# Minibinder substitutions against an ECF sigma-70 factor

An arginine stands out at this site: in the starting model, aromatic rings from the binder gather around it while an aspartate pairs with its charge. It belongs to the target, an ECF-subfamily RNA polymerase sigma-70 factor from Ectothiorhodospiraceae.

Target sequence: MQSLRTRITAEIPHLRRYARALAGCPEEADDLVQGCLERALKNAQKWDPEKGLRSWLFRILHNNHVSRRRSVDRELSFRRHFREPDSVAAGQEVSTELDGVRAAMAELPEEHRNALLLVAVEGFTYEEASEVLSVPVGTLRSRLSRAREALRAKTNGATAETVERGAE

Starting 64-residue minibinder: MSPEIEQLMFLLRVKRVLQPDAADPESPEFKKAKRAFDRLYDIVEERGITDPAEVARRWRELLR

Computed backbone of the complex, before any changes:
Amino acid sequence: MQSLRTRITAEIPHLRRYARALAGCPEEADDLVQGCLERALKNAQKWDPEKGLRSWLFRILHNNHVSRRRSVDRELSFRRHFREPDSVAAGQEVSTELDGVRAAMAELPEEHRNALLLVAVEGFTYEEASEVLSVPVGTLRSRLSRAREALRAKTNGATAETVERGAE
Amino acid sequence: MSPEIEQLMFLLRVKRVLQPDAADPESPEFKKAKRAFDRLYDIVEERGITDPAEVARRWRELLR
């Protein structure tokens, strides 16, 4: 028989990887996860077993992050997480395509980036992600649409510059 | 897991979602890619993989 604690423990790796993307450093990410776990266990009676445990936990994690986001350090940590490394590893072809995605991710507004991470990386449905972020699903869909548009424009922009250079 | 390898996996996942067939969370292609990503993440962390080319190769294999 799995207890709620056992089920929550199984979600810790997923919470940690999202927290690292939010916080940009392992220590702050661990603090976010610890705070999430403490609040979840304290409020276990409020969780509806017919709803997703994962979306409930991620909402707690996200709310803790938002309450701390007035810190300048959170913004700097996020920029560090998605900054270009000093050197590009082996696999030059893969790295070149991904450089455009990396740069575009770093330039997204935080709310658009968070919507993209929940859906694209964590695999939430639109409804689940909208619950995590506490926004209407229409707002979530708009944020995702704009995030995708911005990412595509960055990769297309690099292609357009190449063509323009050749025309001179 | 190193931050560089984690970032690579996130970027590979994001690039997949930009493709129309896997953009909709309700689609079979999205769900397949999500399972592939979760499996890749577990393998990389469990085995301590640090070679970006191996990560990208395993990603493609898991997507098949």

Every structure and effect described here is computed, not measured.

That arginine is target Arg17. Binder helix 1 runs past it and across a largely nonpolar surface that includes target Leu98, Val101, Met105 and Val121, while helix 2 meets Arg17 and the stretch from Val119 to Gly123. All substitutions are in the binder, and each mutant is compared with the baseline, the best design so far.

## p.Gln7Ile, p.Tyr41Gln and p.Pro52Tyr

Predicted affinity after these substitutions stands below that of the baseline. Binder Gln7 normally hydrogen-bonds to target Arg102 and the His81 backbone, Tyr41 rests on target Arg17, and Pro52 has no steady contact. The mutant cannot be placed reliably, so losing those interactions is only a possible cause.

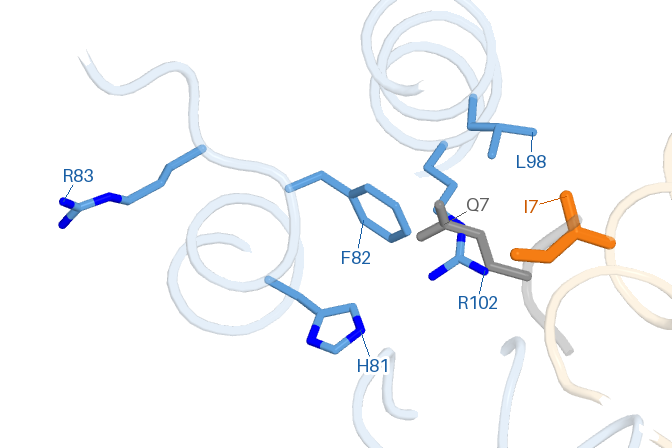
p.Gln7Ile near target His81 and Arg102, with the old side chain gray, the new one orange and target residues blue. Here and below, any dashes link polar atoms that lie close in one sampled model; some don't hold up in repeat predictions, and the text doesn't count them.

## p.Gln7Tyr, p.Leu11Val and p.Asp38Arg

Introduced into the binder, this set gives a predicted affinity that is severely compromised. In the baseline, Gln7 bonds to target Arg102, Leu11 lies against target Leu98, Val101 and Arg102, and Asp38 pairs with target Arg17. No dependable pose emerges, but a shorter side chain at 11 and a positive charge facing Arg17 are both plausible liabilities.

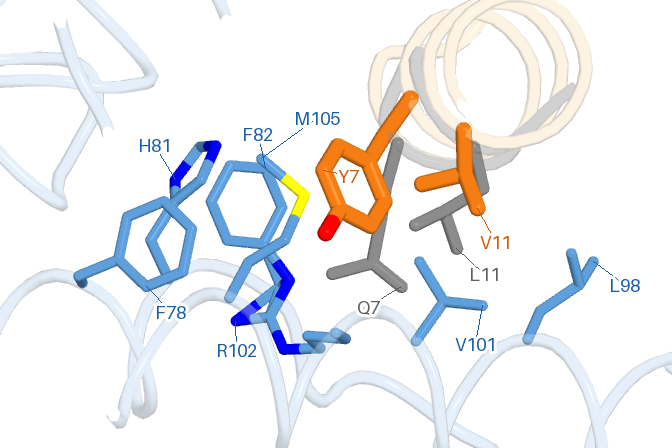
p.Gln7Tyr and p.Leu11Val beside target His81, Leu98, Val101 and Arg102.

## p.Val14Leu, p.Lys15Glu and p.Ala53Glu

With these substitutions, the modelled complex seems far more tightly bound, and the mutant becomes the baseline. Val14 touches only target Met105, whereas the longer Leu14 also reaches Leu116 and Val121. Position 15 trades a salt bridge with target Glu97 for packing against Leu98 and Val101, and position 53 has no steady contact in either form. Better filling of the nonpolar surface is a reasonable explanation, although no substitution is tested alone.

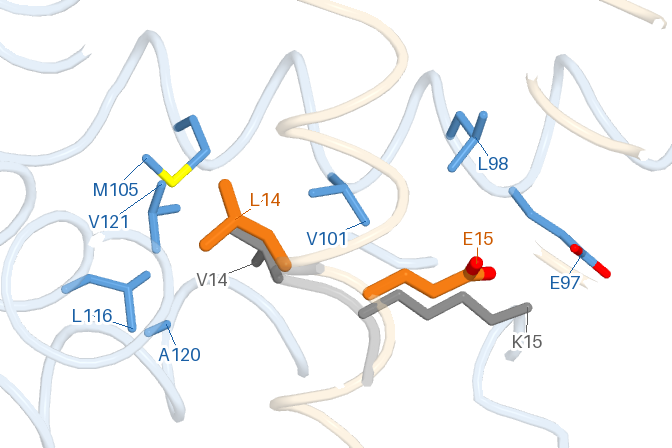
p.Val14Leu and p.Lys15Glu among target Glu97, Leu98, Met105, Leu116 and Val121.

## p.Leu12Phe, p.Glu15Tyr and p.Val17Ile

In this mutant, predicted target binding is greatly diminished. Baseline Leu12 and Glu15 both lean on target Leu98, and Val17 meets target Arg148. All the replacements are larger, which suggests crowding, but the new pose is too uncertain to confirm it.

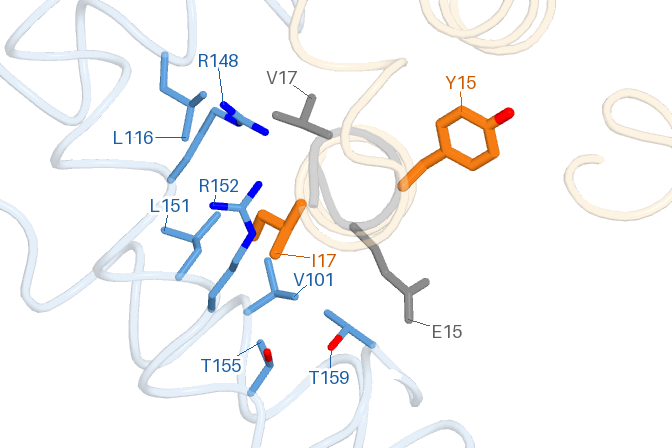
p.Val17Ile and p.Glu15Tyr, overlaid on the baseline pose, with target Val101, Leu116 and Arg148.

## p.Leu18Trp

The binder bearing p.Leu18Trp underperforms the baseline in predicted affinity. Like leucine, tryptophan contacts target Leu151 and Arg152, but it exchanges Thr155 for Asn156. The broad, rigid indole probably fits this helical surface less well than a compact aliphatic group.

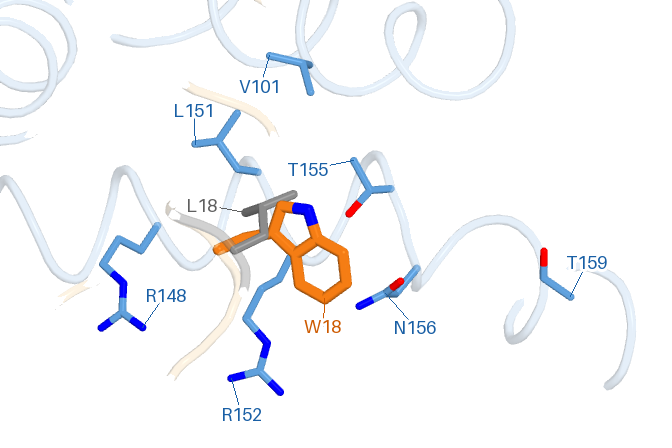
p.Leu18Trp against target Leu151, Arg152, Thr155 and Asn156.

## p.Leu11Trp, p.Arg13Met and p.Tyr41Ser

This mutant is predicted to be strongly affinity-lowering. In the baseline, Leu11 sits among target Leu98, Val101 and Arg102, Arg13 bonds to the target Ala120 backbone, and Tyr41 engages target Arg17 and Arg20. The new contacts are unresolved. Excess bulk at 11 or the missing ring at 41 could be responsible.

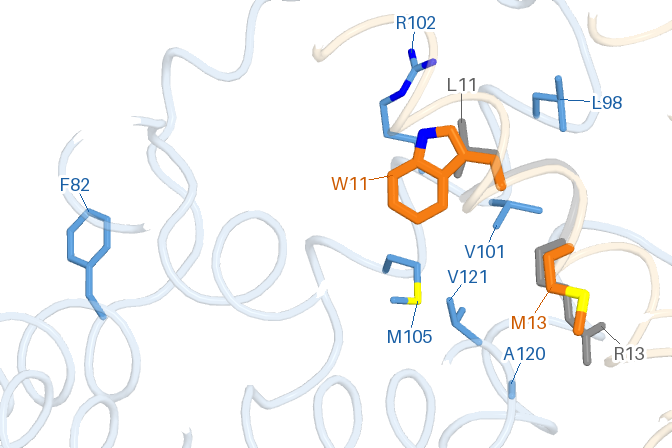
p.Leu11Trp and p.Arg13Met near target Leu98, Arg102 and Ala120.

## p.Phe30Ser

Computed affinity after p.Phe30Ser stands far below that of the baseline. Phe30 covers target Val119 and Ala120, while the small, polar serine makes no lasting contact. Elsewhere, binder Tyr41 loses its hydrogen bond to target Arg20. The ring appears both to bury nonpolar surface and to help seat helix 2.

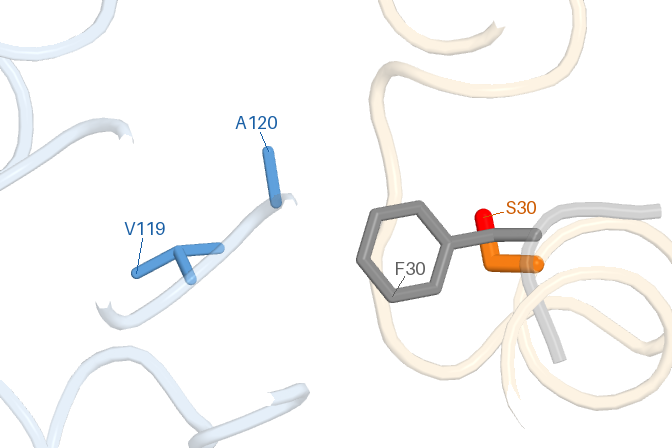
p.Phe30Ser beside target Val119 and Ala120.

## p.Met9Leu

Introduced into the binder, p.Met9Leu gives an improved predicted affinity and is carried forward. Neither side chain steadily touches the target, so contacts do not explain the gain.

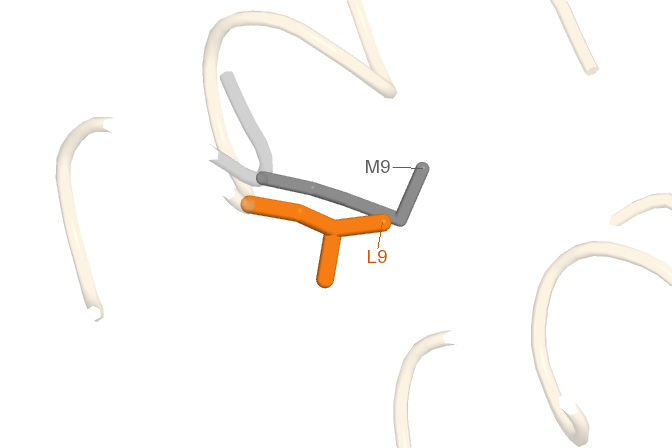
p.Met9Leu, with no target residue close enough to draw.

## p.Leu18Thr, p.Pro25Lys and p.Lys34Trp

With these substitutions, the modelled complex seems far more loosely bound. They alter separate patches: Leu18 on target Leu151, Arg152 and Thr155, loop residue Pro25 on target Val119 and Tyr126, and Lys34 along target Val121 to Gly123. Polar replacements at 18 and 25 may sacrifice packing, though there is no trustworthy pose to check.

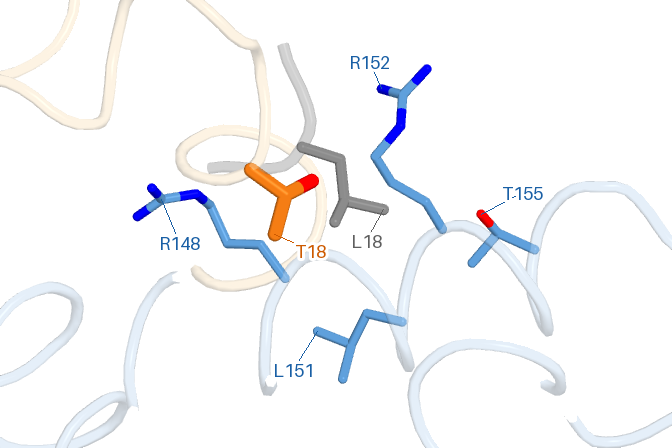
p.Leu18Thr, overlaid on the baseline pose, with target Leu151, Arg152 and Thr155.

## p.Leu14Val, p.Pro25Trp and p.Asp38Val

Predicted target binding is sharply diminished in this mutant, and its placement is uncertain. Valine at 14 presumably gives up the reach to target Leu116 and Val121. Tryptophan adds bulk where Pro25 meets target Tyr126, and Val38 removes a negative charge near target Arg17. Their shares of the loss cannot be separated.

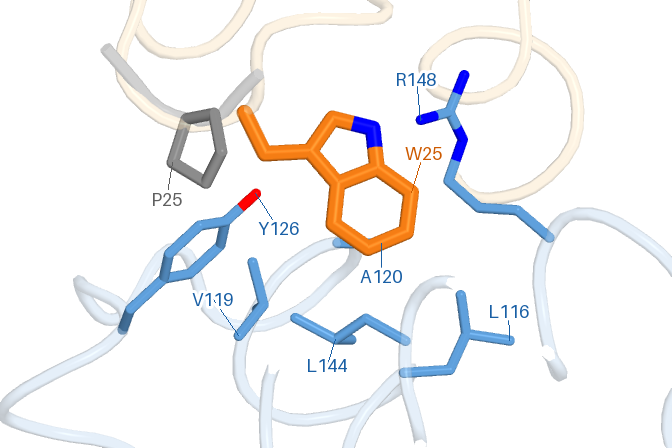
p.Pro25Trp near target Val119, Tyr126 and Arg148.

## p.Phe30Leu, p.Lys34Ser and p.Tyr41Trp

The binder bearing this set falls far short of the baseline in predicted affinity. It replaces the ring over target Val119 and Ala120, shortens the side chain along target Val121 to Gly123, and removes the hydroxyl available to target Arg20. No clear arrangement is obtained. The result agrees with a need for Phe30 without isolating it.

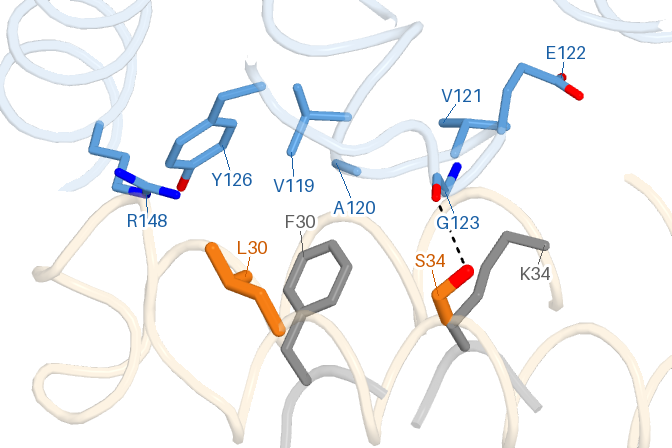
p.Lys34Ser and p.Phe30Leu along target Val119 to Gly123.

## p.Glu15Arg, p.Phe37Ala and p.Ala56Leu

This combination is computed to be strongly affinity-lowering. Arg15 gains a salt bridge with target Glu97, and Leu56 on helix 3 reaches target Ala90 as well as Val94. However, Ala37 loses the phenylalanine's contacts with target Arg17 and Val121, while binder Phe10 leaves Arg17 and binder Arg13 leaves target Ala120. Disruption of this cluster may outweigh the additions.

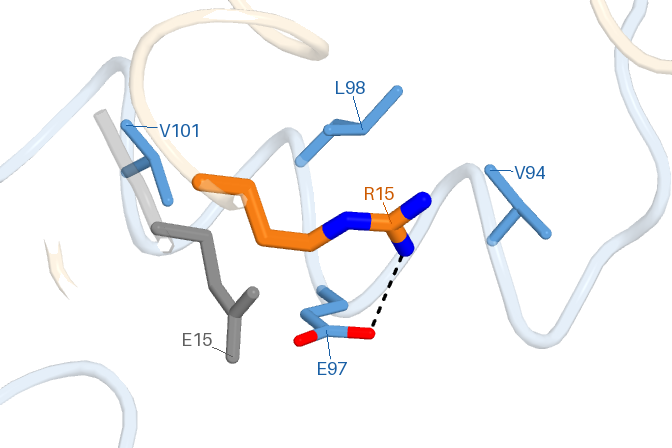
p.Glu15Arg beside target Glu97, Leu98 and Val101.

## p.Phe10Met, p.Leu14Phe and p.Val17Met

Predicted affinity after these substitutions stands about level with that of the baseline, which is retained. Met10 keeps target Arg17 and Val121 but loses Leu117. Phe14 adds target Leu117 and Ala120, and position 17 moves from target Arg148 to Leu116 and Ala120. This patch seems to accept different nonpolar shapes, though gains and losses may cancel.

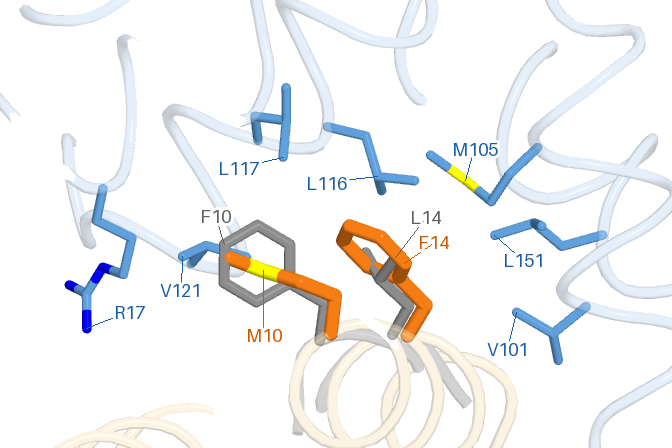
p.Leu14Phe and p.Phe10Met among target Arg17, Met105, Leu116, Leu117 and Val121.

## p.Arg13Met and p.Gln19His

Introduced together, these substitutions improve predicted affinity, and both enter the baseline. Met13 stays against target Ala120 but gives up the arginine's backbone hydrogen bond and its Val121 contact. Loop position 19 has no steady partner before or after, while the binder Ala23 backbone gains a hydrogen bond to target Arg148. An uncharged residue at 13 may suit the nonpolar surroundings, though His19 could contribute. The earlier loss involving p.Arg13Met therefore more likely reflects its companion substitutions.

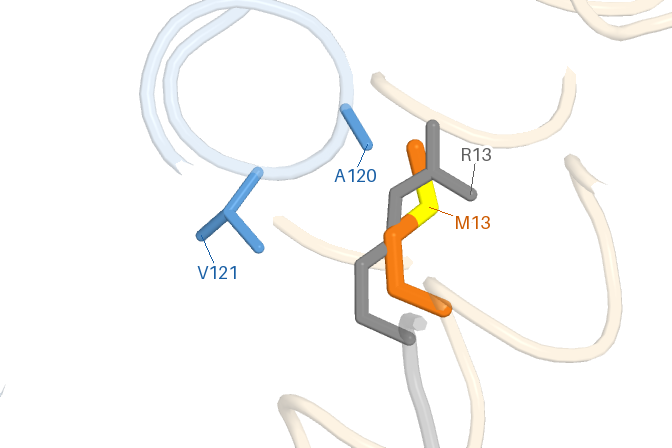
p.Arg13Met beside target Ala120 and Val121.

## p.Pro20Glu and p.Asp38Tyr

With this pair, the modelled complex seems much more loosely bound. Glu20 forms a salt bridge with target Arg152, which proline only grazes. Tyr38 replaces the salt bridge to target Arg17 with packing and bonds to the target Glu122 backbone. These contacts do not readily explain the loss; a more flexible loop or bulk beside Arg17 might.

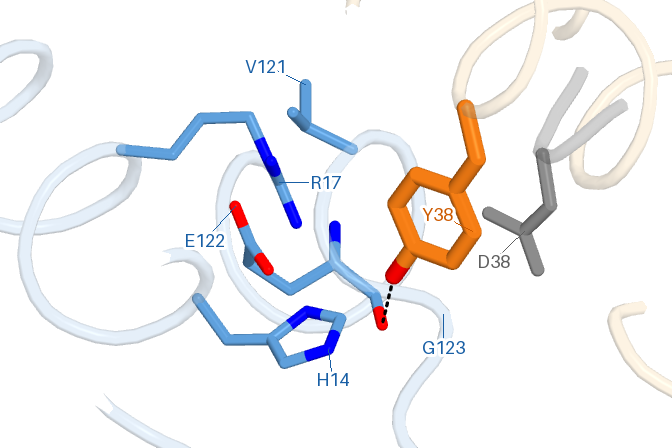
p.Asp38Tyr near target Arg17 and Glu122.

## p.Phe10Ile

In mutant p.Phe10Ile, predicted target binding is roughly preserved, and the baseline keeps Phe10. Isoleucine holds target Val121 but loses Arg17 and Leu117, and binder Asp38 loses its salt bridge to Arg17. Neither that bridge nor a ring at 10 appears essential.

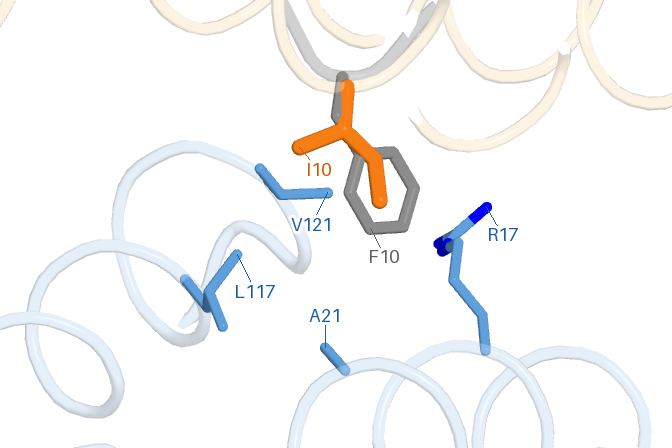
p.Phe10Ile among target Arg17, Leu117 and Val121.

## The resulting design

The best design carries p.Met9Leu, p.Arg13Met, p.Val14Leu, p.Lys15Glu, p.Gln19His and p.Ala53Glu. Its interface is modelled with confidence, and its predicted binding is far better than at the start.

Final sequence: MSPEIEQLLFLLMLERVLHPDAADPESPEFKKAKRAFDRLYDIVEERGITDPEEVARRWRELLR

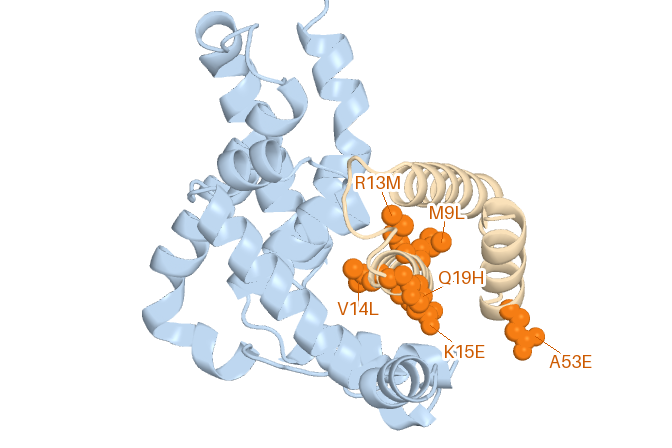
The final complex, with the target pale blue, the binder pale orange and side chains that differ from the start as orange spheres.

## What this target wants from a binder

The predictions favor a nonpolar face on binder helix 1: Leu11 against target Leu98 and Val101, a residue larger than valine at 14 reaching target Met105 and Leu116, and leucine over tryptophan at 18, beside target Leu151. Methionine is accepted at 13, and position 10 tolerates other sizeable nonpolar residues. Leucine is preferred to methionine at 9 despite lacking steady contact.

On helix 2, the clearest preference is for Phe30 over target Val119 and Ala120. Evidence from combined substitutions also favors keeping Phe37, Asp38 and Tyr41 around target Arg17, along with the loop prolines at 20 and 25.

The predictions disfavor shrinking the helix 2 aromatics and, less certainly, adding bulky rings at 11, 12 or 15. New salt bridges from positions 15 and 20 do not rescue the mutants that carry them, so preserving well-fitted nonpolar packing looks like the better priority.